# Minibinder substitutions against an EfeO-type cupredoxin-like domain

The target is an EfeO-type cupredoxin-like domain-containing protein from Pseudoalteromonas.

Target sequence: MYFCMLFGMFTSVKAAATDSVTIVLKNHLFIPAQVEVPAGKKIRLIIDNQDDTAEEFDSFDLNREKVLFPKRKSIIYIGPLSVGEYRFFGEFSPNTAQGVVIVKEITDAAQ

Starting binder: PFDIRAFKKQFVQGFAAQDLETKAVLLEELRRFAATFSGKTARRLYRLARMLLQRILREAYGGGGDEDDDDNDIRDDDEQ

The predicted pose of the binder on its target:
């Protein structure tokens, strides 16, 4: 009984850790092209460049740019951000390497 | 006219393939090349040099990991 009551509360309250999202760059495409992240949190974007070619992550909306070396992972910290859509692209392949960070409100699962 | 996007793409591709000693030489050559320009072009080339320096430092000092430094990732165009 006590554990049943806490089950609902347990699912609605969680200790937060640094959120991370992985995006693959392959064949000059960001995969997935749309990533969802919670508002108000510092987020680690991990970009896994699986191409043999260099790229540059670039975003006016996020005010970020970073060289993505061939066959390496790079981390770009973003946020805390308000709810919205934040576009990014690959400077060296701008017609194909495109994406968006979709920032949404944090919601708790509660009864 | 100077095509900075094409230059950056080719320079970074060549830089990435080199050992650490050669990377350091290429970085110094990039800095000297950047000094022949003025204005926005020079600032963009120096920004590239700063990003490549960070790659060299990570390789040289065994960090192996990524930097948590938002200022180093900030776009040039908003400030220059």
């Amino acid at each position: 009984m006590y554990f049943c009551m806490l089950f609902g509360m347990f699912t609605s309250v969680k200790a937060a850790a640094t959120d991370s999202v992985t995006i693959v760059l392959k064949n000059h495409l960001f995969i997935p092209a749309q990533v969802e992240v919670p508002a108000g949190k510092k987020i680690r974007l991990i970009i896994d460049n699986q191409d043999d070619t260099a790229e540059e992550f670039d975003s006016f909306d996020l005010n970020r740019e970073k060289v993505l070396f061939p066959k390496r992972k790079s981390i770009i910290y973003i946020g805390p951000l308000s709810v919205g859509e934040y576009r990014f692209f690959g400077e060296f392949s701008p017609n194909t390497a495109q994406g968006v960070v979709i920032v949404k409100e944090i919601t708790d699962a509660a009864q | 006219p100077f095509d900075i996007r094409a230059f950056k793409k080719q320079f970074v591709q060549g830089f990435a393939a080199q050992d650490l000693e050669t990377k350091a030489v290429l970085l110094e050559e990039l800095r000297r090349f950047a000094a022949t320009f003025s204005g926005k072009t020079a600032r963009r080339l120096y920004r590239l040099a700063r990003m490549l320096l960070q790659r060299i430092l990570r390789e040289a000092y065994g960090g192996g990991g990524d930097e948590d430094d938002d200022d180093n990732d900030i776009r040039d165009d908003d400030e220059q």

Every structure and every effect on binding described here is a computed prediction, not a measurement.

## The helices and the target's aromatic side chains

The first trial pairs R5A with F15L and gives a far poorer predicted binder than its parent, the best design so far. Binder Arg5, in helix 1, forms a salt bridge with target Glu91 and hydrogen-bonds to its backbone, whereas alanine only grazes it. On the same helix, Phe15 rests against target Phe69, a contact that leucine does not keep. Either loss could explain the result.

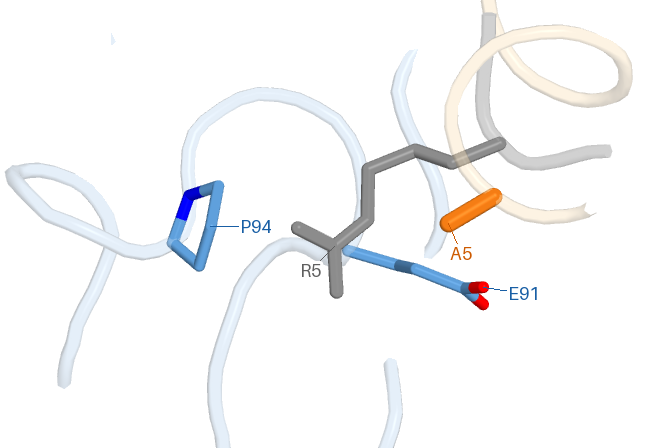
R5A is shown with target Glu91 and Pro94, with the old side chain in gray, the new one in orange and target residues in blue. Throughout, dashed lines are the polar contacts of just the one model drawn; the description keeps to bonds found in a majority of the models.

With K9I and L48M, the design is a much poorer predicted binder. Binder Lys9 lies against target Phe92 and hydrogen-bonds to its backbone. Isoleucine keeps the nonpolar contact but has no side-chain donor for the bond. In helix 3, Met48 loses the marginal contact of Leu48 with target Val67, and nearby Met51 separates from target Lys66 and Val67.

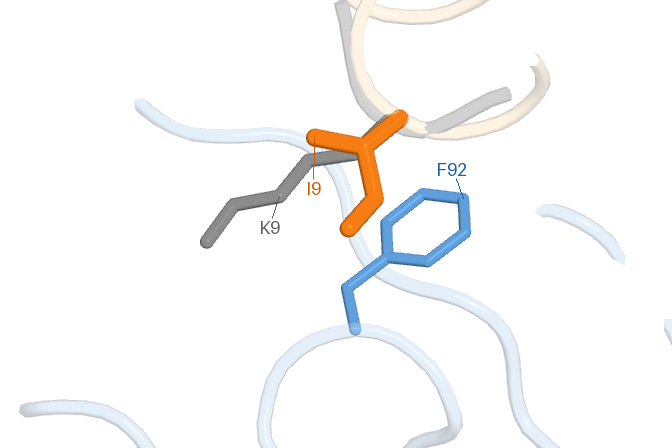
K9I is shown beside target Phe92.

L52I together with R75L yields a poorer predicted binder. Ile52 meets target Phe69 as leucine does, so the more visible change is in the binder's loop. There Arg75 pairs with target Asp58 and lies along Phe60, Asn63 and Arg64, while leucine only brushes Asn63. A shorter, uncharged side chain probably cannot span this patch.

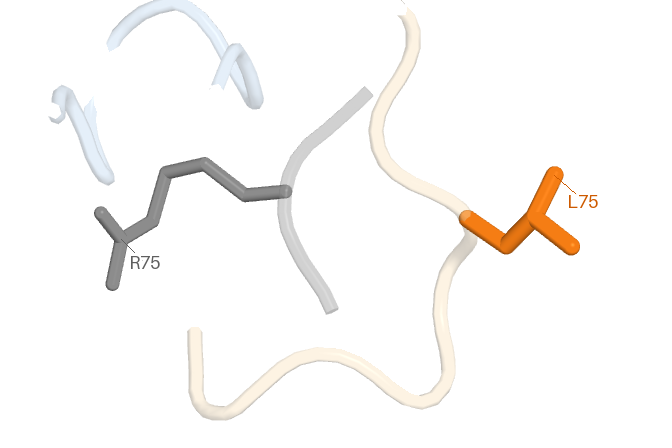
R75L is shown with the old binder laid onto the new pose and no target residue close enough to draw.

The K8L and A16L variant is a far poorer predicted binder. In helix 1, Leu8 preserves the contact of Lys8 with target Phe92 but gives up its salt bridge to Glu56. Leu16 reaches target Phe69 as well as Pro70, but binder Phe15 loses Phe69, perhaps through crowding. New salt bridges from binder Arg44 to target Glu56 and Glu65 do not compensate.

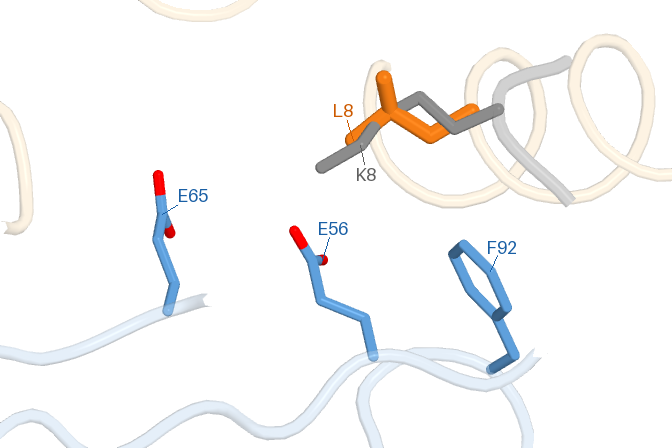
K8L is shown with target Glu56, Glu65 and Phe92.

## The acidic loop and the lysines of helix 1

D73T with I74D makes a predicted binder about equal to the parent, which is retained. In the binder's loop, Thr73 keeps the backbone hydrogen bond to target Glu65, an interaction that needs no particular side chain, but loses contact with Lys66. Asp74 hydrogen-bonds to target Asn63, which isoleucine scarcely reaches. These changes may cancel, or both may matter little.

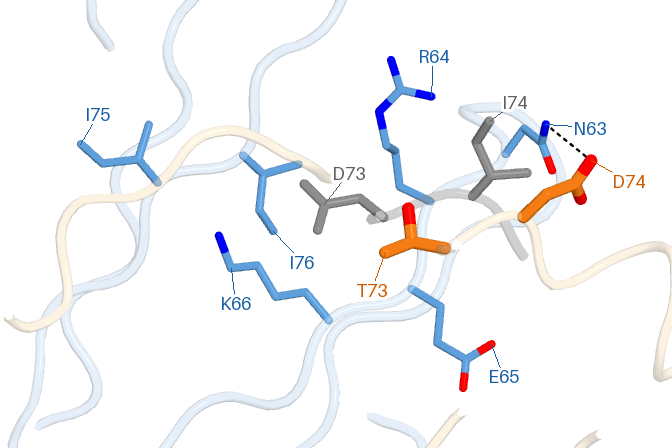
D73T and I74D are shown with target Asn63 through Lys66, Ile75 and Ile76.

Combining K8V and K9I produces a far poorer predicted binder. The complex cannot be modelled reliably, so no new contacts can be assigned. The substitutions remove the amines that bind target Glu56 and the Phe92 backbone, and they place adjacent β-branched residues in helix 1, where such residues are generally less favorable.

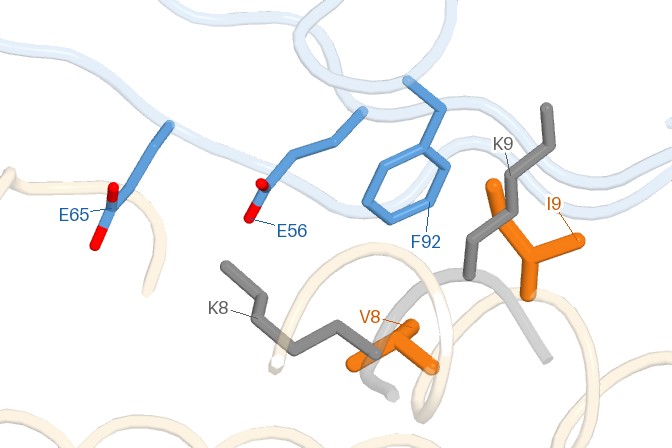
K8V and K9I are shown with target Glu56, Glu65 and Phe92.

D69P and D76G give a better predicted binder, and both are carried forward in the new parent. Binder Asp69 has no consistent partner, whereas the backbone of Pro69 hydrogen-bonds to target Lys66. Gly76 removes a negative charge near target Glu65 and bonds through its backbone to Asn63. Binder Glu67 also gains a salt bridge to target Arg44. Proline may steady the loop while glycine relieves repulsion, but their contributions cannot be separated.

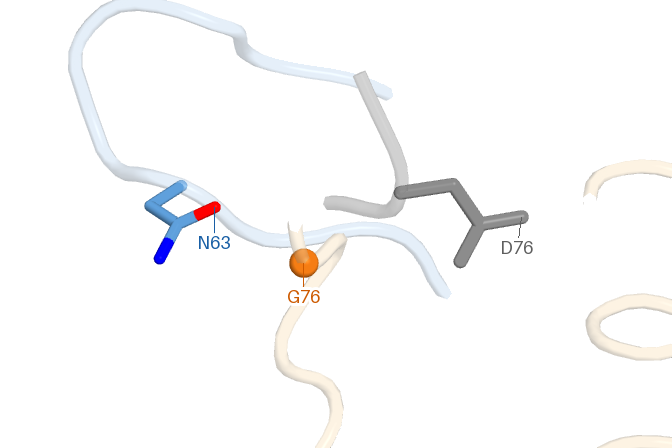
D76G is shown with target Asn63, with the old binder laid onto the new pose.

Adding A16G and G65P results in a poorer predicted binder. Glycine at binder position 16 lacks the methyl group that touches target Phe69 and Pro70, and it tends to destabilize helices. In the loop, Pro65 gains contact with target Lys73 and Ile75, but binder Asp68 loses its bonds to target Lys66 and Arg72. The proline may be trading existing loop contacts for new ones.

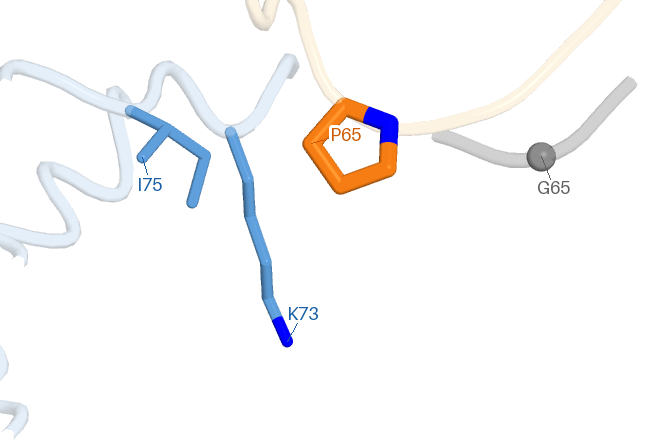
G65P is shown with target Lys73 and Ile75, with the old binder laid onto the new pose.

## Contacts around target Glu65 and Ala54

The helix 3 substitutions R47H and L48I make a far poorer predicted binder. Binder Arg47 forms a salt bridge with target Glu65, whereas the shorter, mostly neutral histidine offers only a hydrogen bond. Ile48 loses leucine's faint contacts with target Glu56 and Val67. The binder also settles in a different position, and helix 1 gives up contacts with target Pro94, Ala54 and Asp52.

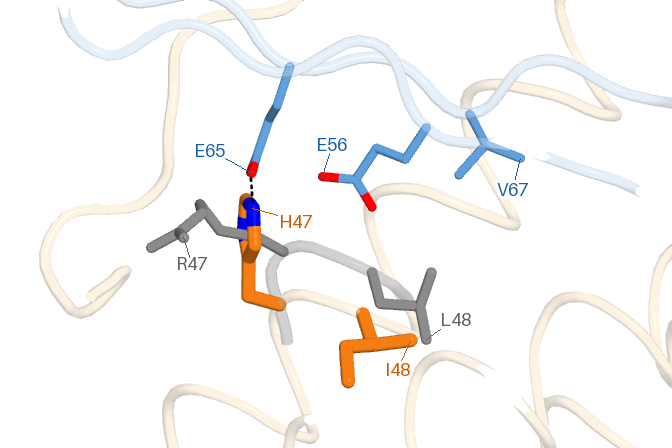
R47H and L48I are shown with target Glu56, Glu65 and Val67.

A far poorer predicted binder comes from D71S with R75A. Serine cannot reproduce the salt bridge between binder Asp71 and target Lys66. In this parent, binder Arg75 pairs with target Asp58 and Glu65 and lies across Phe60, Asn63 and Arg64, while alanine retains only a backbone bond to Asn63. The binder moves on the target and loses other loop contacts, suggesting that one or both charged residues anchor the loop.

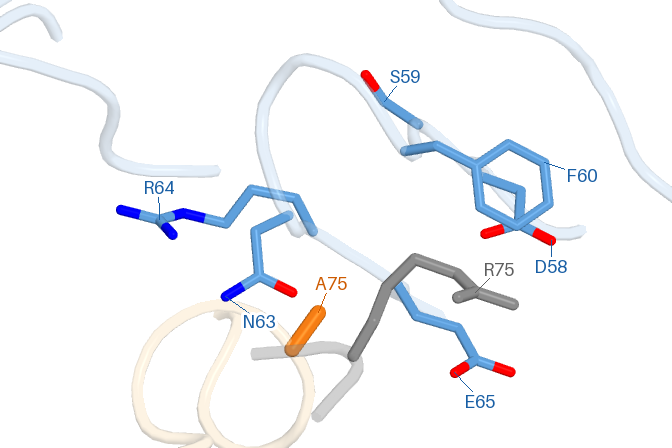
R75A is shown with target Asp58, Ser59, Phe60, Asn63, Arg64 and Glu65.

The design carrying Q13N and D66N is a better predicted binder and becomes the parent. In helix 1, Gln13 hydrogen-bonds to the backbone of target Asp52 and Ala54 and touches Thr53. The shorter asparagine keeps the Ala54 bond and sits against that residue. In the loop, Asn66 keeps the backbone pairing with target Lys73 while shedding a charge. Binder Asp70 and Asp73 gain bonds to target Arg64, which may help, although the direct contacts do not clearly explain the improvement.

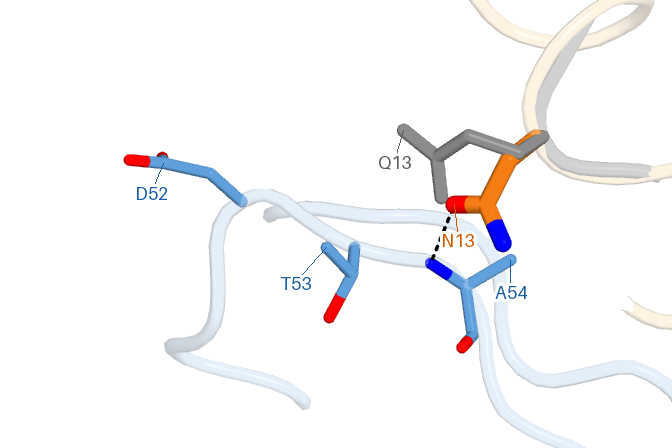
Q13N is shown with target Asp52, Thr53 and Ala54.

## The loop aspartates and target Arg64 to Tyr77

D70T paired with I74P is a poorer predicted binder. Binder Asp70 forms a salt bridge with target Arg64, lies along Ile75 to Tyr77 and hydrogen-bonds to the Tyr77 backbone. Threonine maintains none of this, and binder Asp68 also loses its backbone pairing with target Ile75. Pro74, like the isoleucine it replaces, is peripheral, though it could alter the loop's shape.

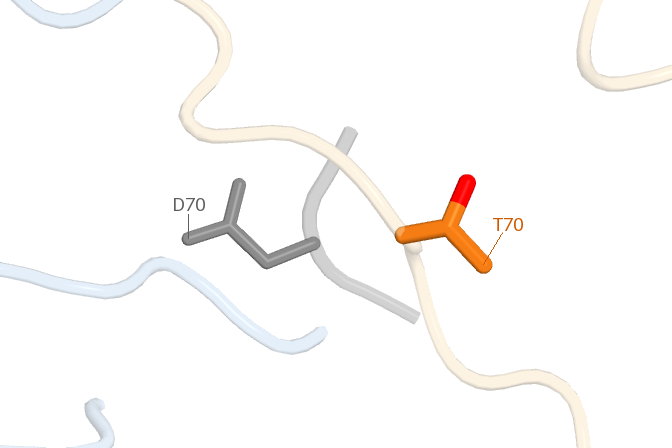
D70T is shown with the old binder laid onto the new pose and no target residue close enough to draw.

D68S and D70W likewise give a poorer predicted binder. Binder Asp68 has a salt bridge to target Arg72 and backbone bonds to Lys73 and Ile75, so the loop runs along a target strand. Neither Ser68 nor Trp70 holds a lasting contact, and binder residues 65 to 67 lose contacts too. The carboxylates may help position the backbone for pairing, a role that tryptophan's larger surface does not appear to fill.

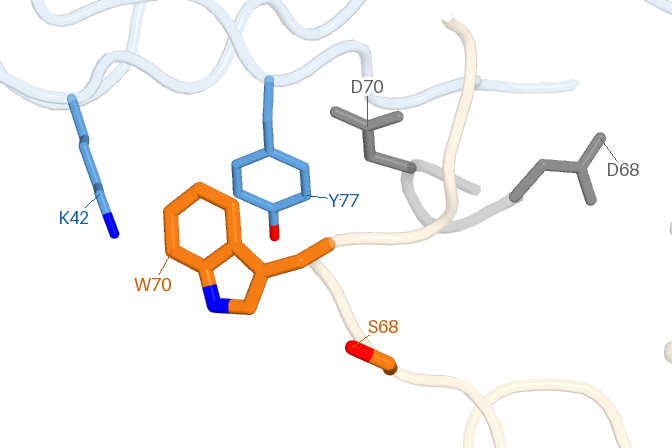
D70W and D68S are shown with target Lys42 and Tyr77, with the old binder laid onto the new pose.

With R47Q and D71N, the result is a poorer predicted binder. Each substitution replaces a charged binder residue with a neutral amide. Gln47 is left with little contact to target Glu65, and Asn71 with little to Lys66. Polarity alone seems not to replace these salt bridges, even with new hydrogen bonds from binder Gly76 and Asp78.

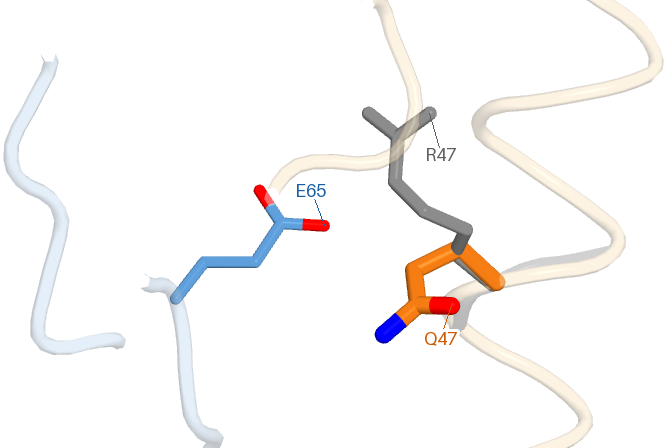
R47Q is shown beside target Glu65.

D70T combined with E79Q makes a poorer predicted binder. Thr70 only skims target Tyr77, and binder Asp68 loses its salt bridge to target Arg72. Near the binder's C-terminus, Gln79 gives up just a marginal contact with target Phe60. Asp70 is never replaced alone, but declines with different partner substitutions point to it as the likelier cause.

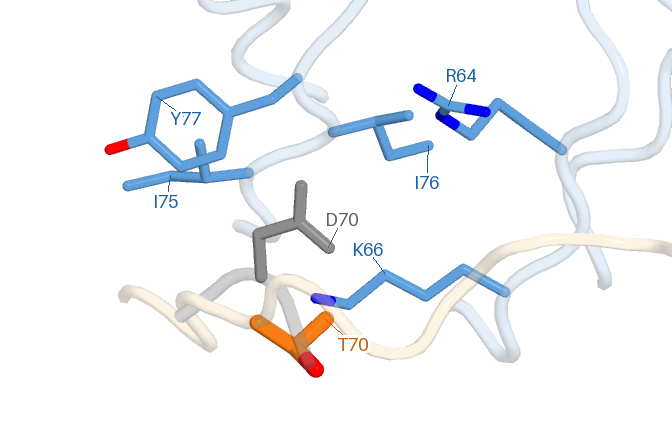
D70T is shown with target Arg64, Lys66, Ile75, Ile76 and Tyr77.

## Helix 3 and the adjoining loop

M51I with Q80V yields a poorer predicted binder. The flexible binder Met51 extends across target Glu65, Lys66 and Val67, whereas the branched isoleucine meets Val67 and Phe69. Binder Arg5 also loses its hold on target Glu91 and Pro94, suggesting that the change is felt across the helices. At the terminus, Val80 loses only a faint contact with target Asn63.

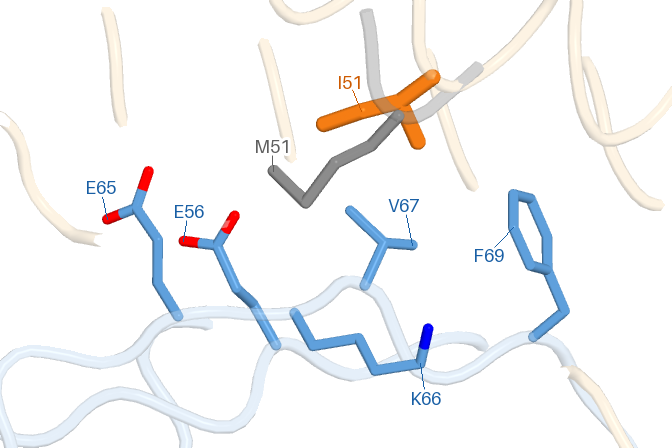
M51I is shown with target Glu56, Glu65, Lys66, Val67 and Phe69.

The R47K and N66Y variant is a far poorer predicted binder. Binder Lys47 keeps the salt bridge to target Glu65, and Tyr66 keeps the backbone bond to target Lys73 while adding side-chain contact. The only loss noted is between binder Arg5 and target Pro94, so the contacts do not account for a decline this large.

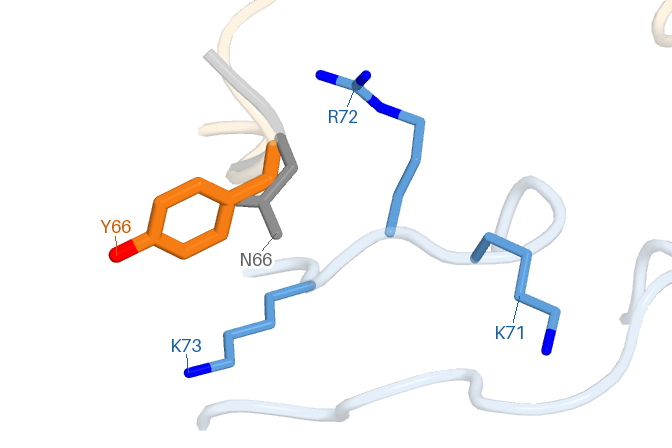
N66Y is shown with target Lys71, Arg72 and Lys73.

L52D and P69S produce a much poorer predicted binder, with no reliable placement on the target. In the parent, binder Leu52 rests against target Phe69, and the Pro69 backbone bonds to target Lys66. Aspartate puts a charge at a nonpolar contact, which is probably costly, while serine removes proline's restraint on the loop.

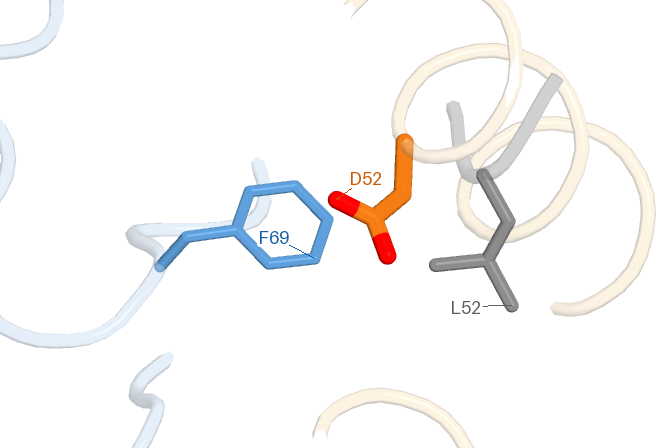
L52D is shown with target Phe69, with the variant laid onto the earlier design's pose.

E67R together with P69Q gives a poorer predicted binder. Binder Glu67 pairs with target Arg44 and touches Lys73 and Ile75. Arginine reverses the charge beside this basic surface and finds no stable partner. Gln69 loses the backbone bond to target Lys66, and binder Gly65 and Asn66 lose their bonds to target Arg72 and Lys73, consistent with the loop slipping from the strand.

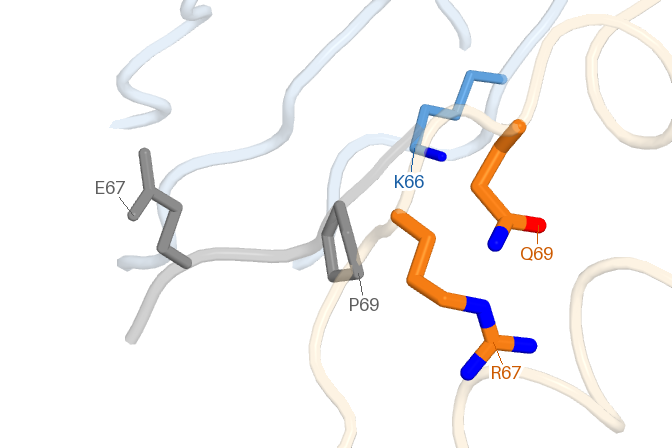
E67R and P69Q are shown with target Lys66, with the old binder laid onto the new pose.

## The resulting complex

The best design carries Q13N, D66N, D69P and D76G. It is a far better predicted binder than the starting design, and its interface is modelled with confidence.

Final binder: PFDIRAFKKQFVNGFAAQDLETKAVLLEELRRFAATFSGKTARRLYRLARMLLQRILREAYGGGGNEDPDDNDIRGDDEQ

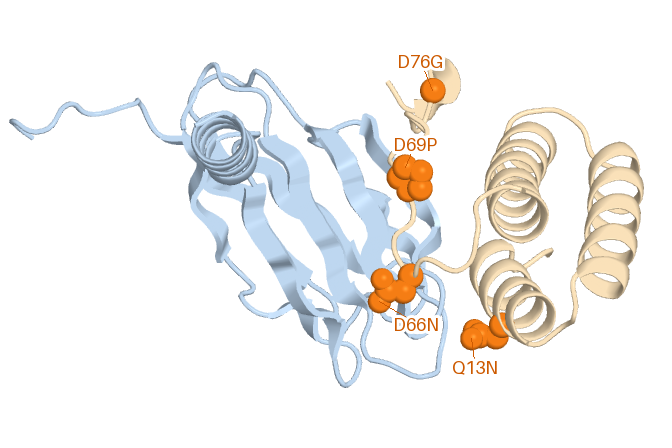
The whole final complex is shown with the target in pale blue, the binder in pale orange and side chains that differ from the start as orange spheres.

## What the target wants from a binder

Because substitutions are tested in pairs, preferences at single positions are inferences.

On the helices, the predictions favor long, basic side chains facing the target's acidic residues: binder Arg5 and Arg44 at Glu91, Lys8 at Glu56, and Arg47 at Glu65. Binder Lys8 and Lys9 also lie against target Phe92, with Lys9 bonding to its backbone. Nonpolar residues complete this face, with binder Phe15 and Leu52 at target Phe69, Ala16 at Pro70, Val12 at Ala54 and Phe92, and Met51 across Glu65 to Val67. A short amide at binder position 13 suits the target Ala54 backbone.

In the loop, the predictions favor backbone pairing with target Lys73 and Ile75, supported by matched charges: binder Glu67 with target Arg44, Asp68 with Arg72, Asp70 with Arg64, Asp71 with Lys66, and Arg75 with Asp58. Acidity is not needed throughout, since the best design replaces aspartates that form no salt bridge with Asn66, Pro69 and Gly76.

The predictions disfavor neutralizing or reversing the paired charges, replacing the helix 1 lysines with purely nonpolar residues, and placing an acid against target Phe69 or beside Glu65. Added bulk at binder positions 16, 66 and 70 appears only in poorer predicted binders, even where it creates new contact.